# Reading a nanobody's grip on BioD

The binder covers a patch of mixed character: a greasy, loop-rich stretch beside helices that carry both positive and negative charge. The patch belongs to the bacterial enzyme BioD, ATP-dependent dethiobiotin synthetase, and the binder is a nanobody.

Target, BioD: MHKKEYFVSGIDTDCGKTYITGLLAYKLKKSGIKIITSKLVQTGCQGISEDILEHRRIMKSEILSEDKSGLTCPFVYSFPASPHLSAKIDNKPMKLDIIRESTKQLLQNYDIVLAEGAGGLMVPITENYLTIDYIKENNLPLILVSSSKLGSINHTLLSIELCLLNKINLHAVIYNKLPDENKVISKESFKYIASYLKTKFPNAKIFQSDLLEVKKLFEL

Starting nanobody: QVQLVESGGGLVQAGGSLKVSCAASGRSLSDYNMAWFRQAPGKEREFVSGITWEDYTAYADSVKGRFTISRDNTKNTVSLQMDSLKPEDTAVYYCAAVPLPVNLLIFPRVLDYWGQGTQVTVSS

This is the structural model for those sequences.
Amino acid sequence: MHKKEYFVSGIDTDCGKTYITGLLAYKLKKSGIKIITSKLVQTGCQGISEDILEHRRIMKSEILSEDKSGLTCPFVYSFPASPHLSAKIDNKPMKLDIIRESTKQLLQNYDIVLAEGAGGLMVPITENYLTIDYIKENNLPLILVSSSKLGSINHTLLSIELCLLNKINLHAVIYNKLPDENKVISKESFKYIASYLKTKFPNAKIFQSDLLEVKKLFEL
Amino acid sequence: QVQLVESGGGLVQAGGSLKVSCAASGRSLSDYNMAWFRQAPGKEREFVSGITWEDYTAYADSVKGRFTISRDNTKNTVSLQMDSLKPEDTAVYYCAAVPLPVNLLIFPRVLDYWGQGTQVTVSS
């Protein structure tokens, strides 16, 4: 089967997940791939997901008909909180089966769907259901976004170990170099993370955000 | 809590135009995403057009360029202007609504409120 969904998550809320998702989508589009992005759930806005709009800006694309019909983000909660609390406040529970059906419909017209998560792996989507549970239950290949920020090695290694413990299909790690304030530190941090990943997930791929090779990443 | 009543259906010749309207009562439509669906005999209910509370519009491929959805919150109505009608457009047309935060408009099962429908018949 040529059609595939990848899940994009991050080591934390501020790792640049939205930027990386948009960048991957842009590069896939330039390679001639039918690519669309989706957002698992959006909070703190109304209408089309702000993260989806950012993907479209990075992709140099107009707002798509799939965005206008809500296929790319079926639930957009207005209250600015974690997804489970926002759904409770808005008194409309998120329906995961709707999200799954929406993605299946996207895959009818697209070769790749990049689904961006809300926050990191341990963010609750519903009261007792975490982002990592969603990834595991749907057997999604995970693209984990790391960063060059202080403490990122710790957060990256914790995320890798969590993936190992939960038997997650960790497909790739993307080290987001922006902002790249110290090239020596970012180069050495990347080397450390890459060595660690090789030991724990020898088949996982790793790339820096400024040296993405989407043909290798997506096995094209 | 919101009641939806469609009107404006009827018989029209192929190539003609018709406007169907959906009046809401019980609540203001300003917080609702609205959609038109249609059902021909022996077929499943299918998405025709939708309009979000922010007035983003969506159309099924079969009606793009021929149908125009609009909303008038002061009259609490949603309308579908149907131009260049074809016999294949013959169906019962249903107005449907879902409140925020549901953004998805194209699956019937996500719509909470439905009208009883109005018949549109396009003769050859």

Numbering runs sequentially along each chain, not by an antibody scheme. Everything here is computed, not measured: the structures are modelled, and the outcomes are predictions resting on how a model rates each interface.

In the starting model, CDR2 of the binder lies over the target's Q46, I48 and K68. CDR3 does most of the work. Its backbone pairs with S69, P74 and V76 of the target, F107 and R109 reach the helix residues I98, E101 and S102, and D112 forms a salt bridge with K92. Each mutant below is compared with the working design, the best so far.

## V102D + F107P

In the computational model, does V102D + F107P, both in CDR3, tighten or loosen the complex with the target?

It is predicted to loosen the complex greatly, so the working design stays as it was. V102 packs against the target's F75 and K92, and F107 against L71, E101 and S102. Neither D102 nor P107 settles into a reliable modelled position. Losing the aromatic ring of F107 probably hurts, but the pair can't be separated.

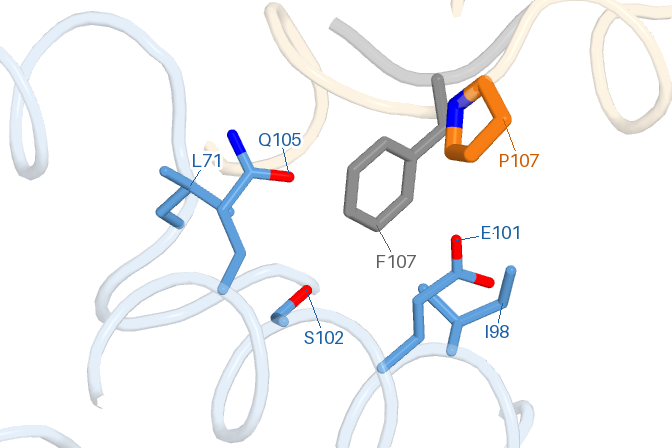
F107P laid onto the earlier design's pose, with the old side chain gray, the new one orange, and target residues L71, I98, E101, S102 and Q105 blue. Here and below, any dashes link polar atoms that lie close in one sampled model; the text follows the consensus of the predictions, so the two can differ.

## L111Y

You are deciding whether to order the L111Y mutant, changed late in CDR3. Does it bind the target better or worse than the working design?

Better, by prediction, and Y111 is carried forward. Neither L111 nor Y111 has a steady contact with the target. Instead, the binder's L105 now packs on S69 and F107 on I98. The benefit may therefore be indirect, though the contacts don't show how.

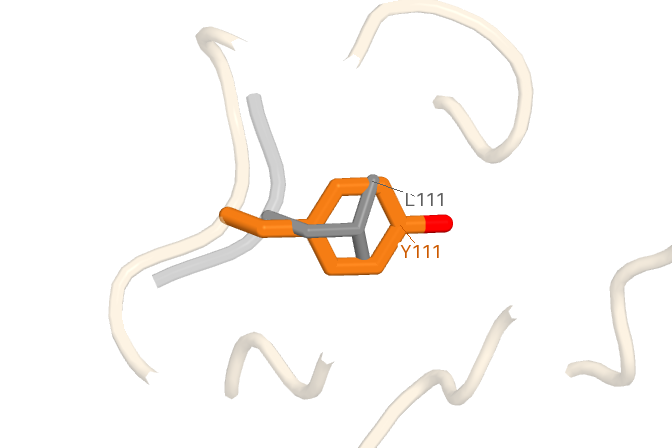
L111Y in close-up, with no target residue near enough to be drawn.

## R109I

With the R109I mutant, does the binder become less sticky toward the target?

Yes, far less sticky, the model predicts, and R109 is kept. In the working design, this CDR3 arginine forms salt bridges with the target's D97 and E101 and packs on I98. I109 only grazes I98, and V102 also loses its packing on F75. The likely reason is charge: isoleucine has none to offer two acids.

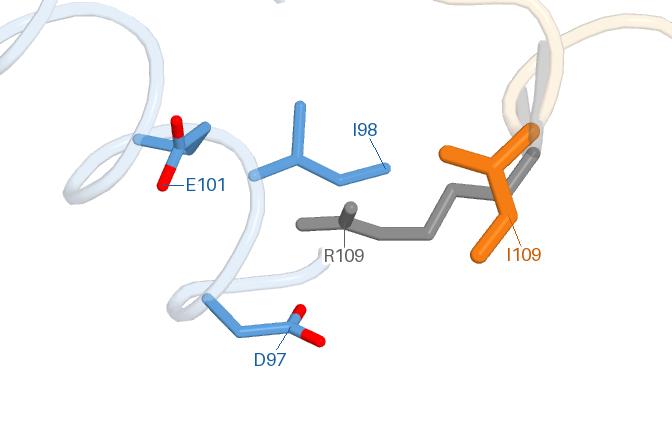
R109I beside target residues D97, I98 and E101.

## L104F

Predict the direction in which L104F, in CDR3, shifts affinity for the target.

Downward, and by a wide margin in the prediction; L104 stays. The leucine packs on the target's G70, L71 and P74, whereas F104 has no dependable modelled position. Both side chains are greasy, so size is the likelier problem: the larger ring may not fit here.

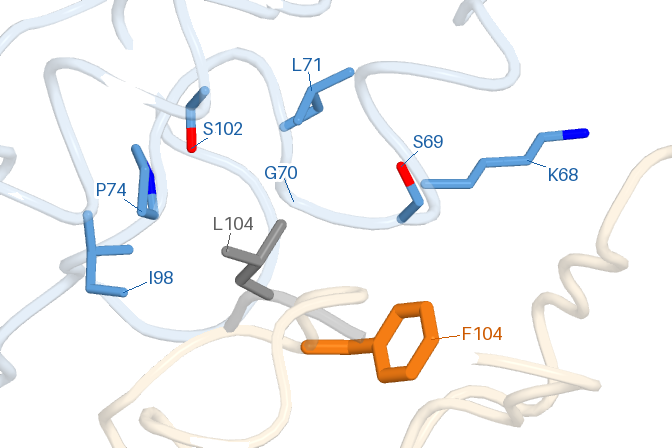
L104F beside target residues K68, S69, G70, L71, P74, I98 and S102.

## Y56L + L104F

Is Y56L + L104F, which joins a CDR2 substitution to one in CDR3, bad news for the binding of the binder?

Yes, very bad news, as modelled, and neither substitution is kept. Y56 packs on the target's I48 and K68, and L104 on G70, L71 and P74; both replacements lack a trustworthy position. L104F is already predicted to be very harmful alone, so this mutant says little about Y56L.

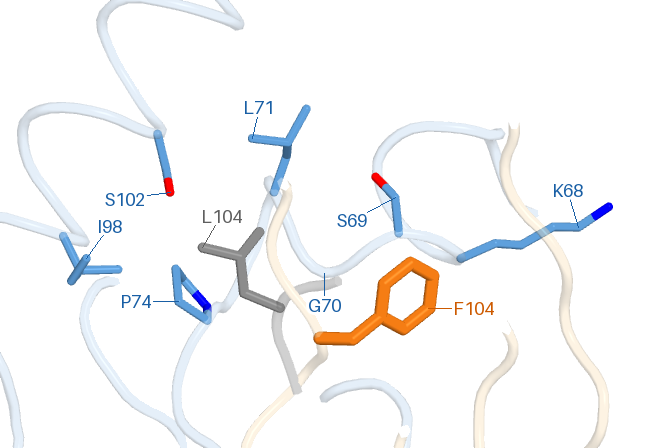
L104F laid onto the earlier design's pose, with target residues K68, S69, G70, L71, P74, I98 and S102.

## P101S + L104S

Does P101S + L104S, both in CDR3, improve the affinity of this binder for the target?

Yes, predicted affinity improves, and both serines join the working design. S101 keeps its backbone hydrogen bond with the target's V76 and its packing on Y77, but gives up K92. S104 keeps its backbone bond and packing at P74, but leaves G70 and L71. Elsewhere, R109 loses its salt bridge with E101, while the backbones of R109 and V110 gain hydrogen bonds to K95 and K92. Those new bonds may outweigh the losses; which serine matters more is unknown.

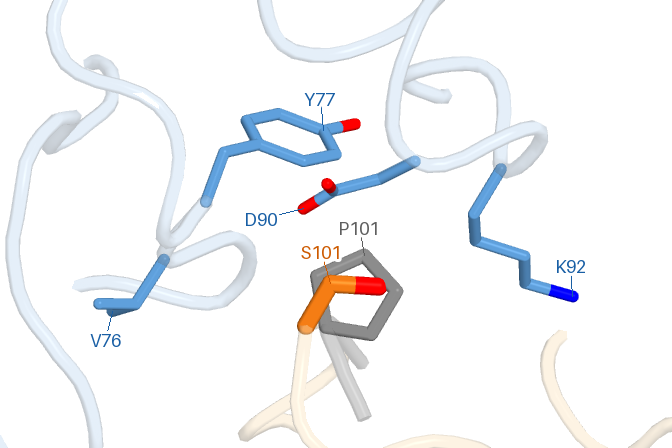
P101S beside target residues V76, Y77, D90 and K92.

## W53D + I106Y

In the computational model, does W53D + I106Y, in CDR2 and CDR3, tighten or loosen the complex?

It loosens the complex severely, according to the prediction, and the working design is unchanged. W53 packs on the target's Q46 and G47, and I106 on L71. Neither D53 nor Y106 finds a reliable place. Aspartate lacks the broad aromatic surface of tryptophan, which may contribute, but the two effects are entangled.

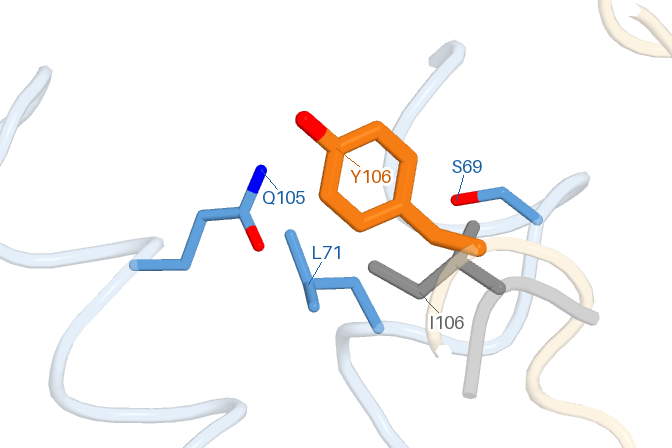
I106Y beside target residues S69, L71 and Q105.

## E54S + S101M

Suppose you could order the E54S + S101M mutant, changed in CDR2 and CDR3. Would it bind better or worse than the working design?

Much worse, by prediction, so E54 and S101 remain. E54 only brushes the target's G47 and I48, and S54 has no steady contact. M101 keeps the backbone bond with V76 and the packing on Y77, and adds K92; L100 also gains packing on Q46. Against that, V110 loses its backbone bond to K92. This loss may matter, but the contacts don't fully explain so large a drop.

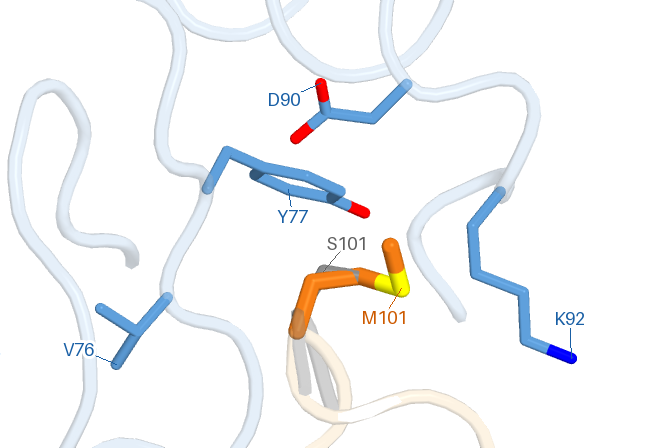
S101M beside target residues V76, Y77, D90 and K92.

## W53F

With the W53F mutant, does the binder become less sticky toward the target?

No, it is predicted to become stickier, and F53 is carried forward. From CDR2, the phenylalanine packs on the target's Q46 and G47, just as the tryptophan does. Both are aromatic, which fits the preserved contact, but nothing in the contacts explains the gain.

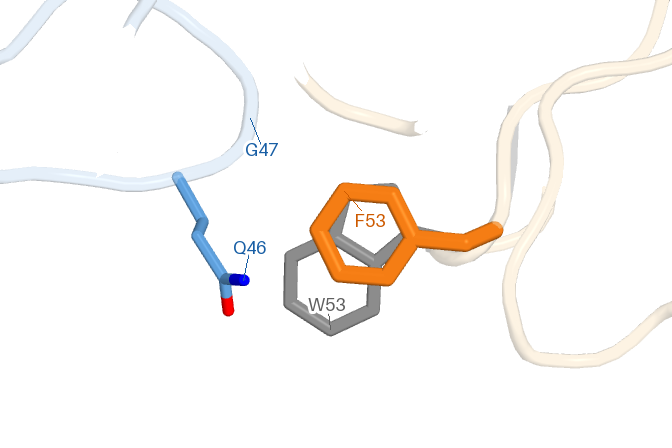
W53F beside target residues Q46 and G47.

## V98D + N103F

Predict the direction in which V98D + N103F, both in CDR3, shifts affinity for the target.

Sharply downward, the model suggests, and neither is kept. D98 touches K92 of the target as lightly as V98 does. F103 keeps the backbone bond with P74 and the packing on V76, and spreads onto G47, I48, K68 and G70. Meanwhile, S101 swaps its backbone bond with V76 for packing on D90. The bulk of F103 may disturb the loop, so extra contact isn't necessarily a better fit.

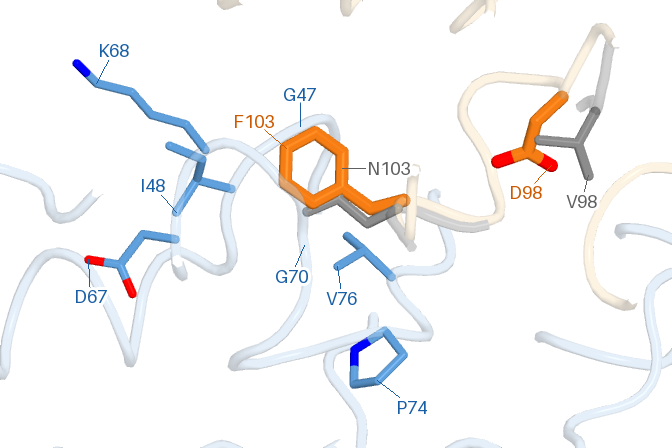
N103F and V98D, with target residues G47, I48, D67, K68, G70, P74 and V76.

## T52W + L100I

Is T52W + L100I, in CDR2 and CDR3, bad news for the binding of the binder?

Yes, the prediction is very bad news, and the working design stands. T52 barely meets the target's K68, whereas W52 packs on G47, I48 and K68, and its side chain hydrogen-bonds to the backbone of K68. I100 grazes Q46 and V76, as L100 does. Y56, however, no longer packs on K68; the large tryptophan may crowd it out.

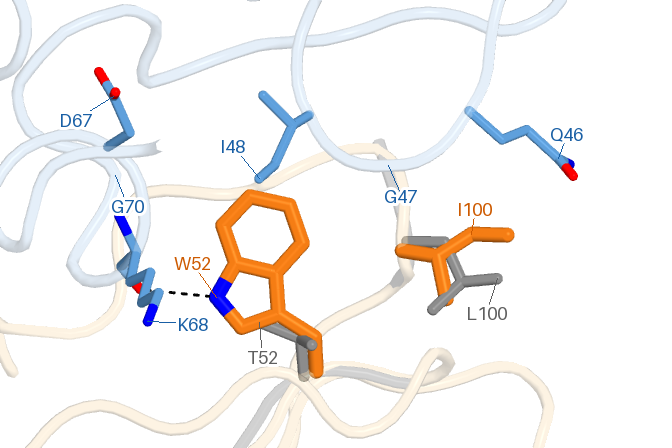
T52W and L100I, with target residues Q46, G47, I48, D67, K68 and G70.

## L100G

Does L100G, in CDR3, improve the affinity of this binder for the target?

No, predicted affinity drops steeply, and L100 stays. The leucine makes only light contact with the target's Q46 and V76, and G100 makes none that lasts. S101 also loses its packing on Y77, and F107 its packing on Q105. Glycine has no side chain and is flexible, so the loop may hold its shape less well.

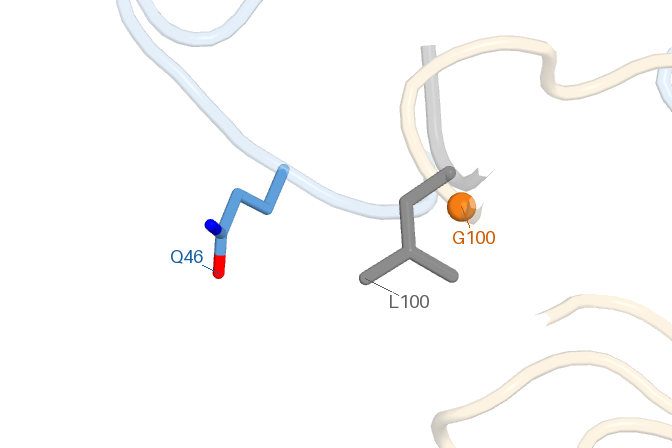
L100G beside target residue Q46.

## I106S + V110W

In the computational model, does I106S + V110W, both in CDR3, tighten or loosen the complex?

It loosens the complex markedly, by prediction, and both original residues remain. I106 packs on the target's L71; V110 packs on I98 and its backbone hydrogen-bonds to K92. Neither replacement has a dependable position. Serine is smaller and more polar than isoleucine, and tryptophan far bulkier than valine; either change could be to blame.

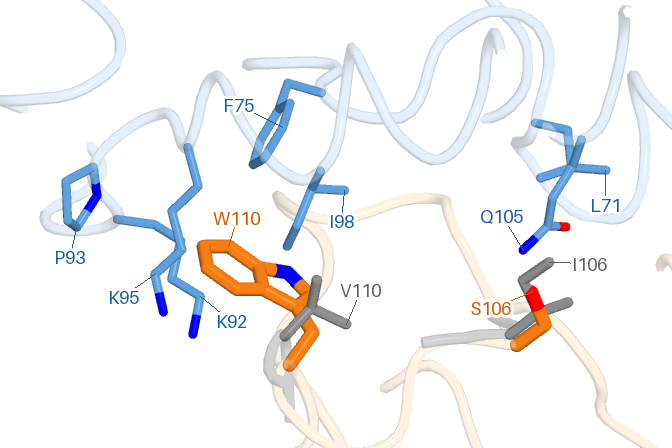
V110W and I106S, with target residues L71, F75, K92, P93, K95, I98 and Q105.

## E54Q + N103A

Next to order is the E54Q + N103A mutant, changed in CDR2 and CDR3. Does it bind better or worse than the working design?

Better, the model predicts, and both substitutions are carried forward. Q54 brushes the target's G47 and I48 just as E54 does. A103 keeps the backbone bond with P74 but gives up the packing on V76. The contacts don't account for the gain, nor show which substitution brings it.

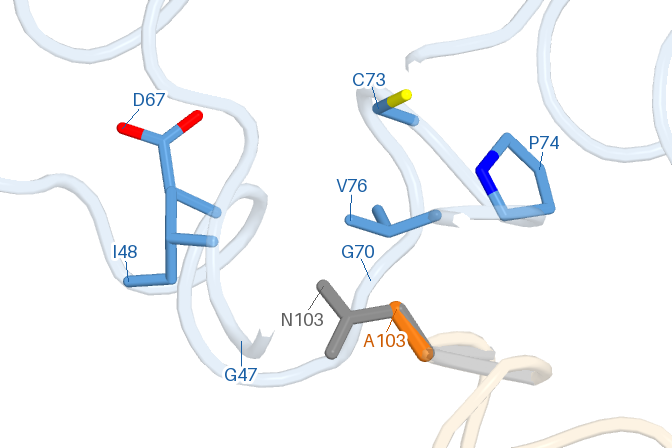
N103A beside target residues G47, I48, D67, G70, C73, P74 and V76.

## The overall best

The last mutant is the overall best, predicted to bind far better than the start. It combines W53F, E54Q, P101S, N103A, L104S and L111Y.

Final nanobody: QVQLVESGGGLVQAGGSLKVSCAASGRSLSDYNMAWFRQAPGKEREFVSGITFQDYTAYADSVKGRFTISRDNTKNTVSLQMDSLKPEDTAVYYCAAVPLSVASLIFPRVYDYWGQGTQVTVSS

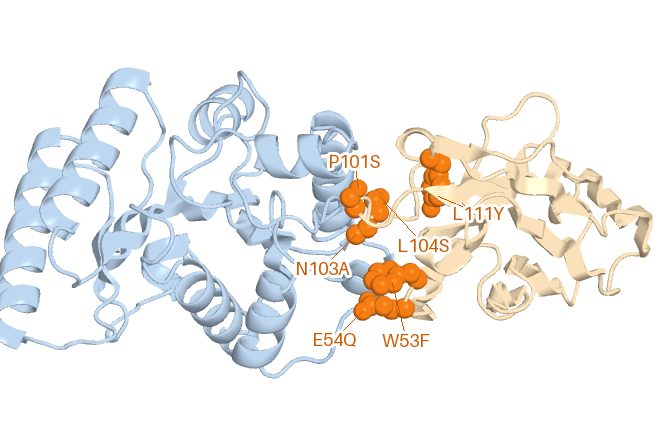
The whole final complex, with the target pale blue, the binder pale orange, and side chains that differ from the start shown as orange spheres.

## What this target wants from a binder

The predictions favor a CDR3 that lines its backbone along the target's S69, P74 and V76, with modest side chains where the loop runs close. At 104, phenylalanine fails alone, while serine appears in a winning pair. At 103, alanine sits in a winning pair and phenylalanine in a losing one. At 101, serine is likewise favored over methionine, though only in pairs.

Near the target's helices, position 109 wants a positive charge facing D97, and losing it is costly even alone. F107 and I106 offer greasy contact around L71; every replacement tried there loses, but always with a partner. D112 pairs with K92 and is never tested. L100 deserves respect despite its light touch, since glycine alone is predicted to do great harm.

In CDR2, position 53 suits an aromatic side chain over Q46 and G47, with phenylalanine preferred to tryptophan. Y56 covers I48 and K68, but its own value is never isolated.

What to avoid is bulk added for its own sake: W52 and F103 both gain contacts in mutants predicted to bind far worse. A new contact is worth having only if the neighboring ones survive.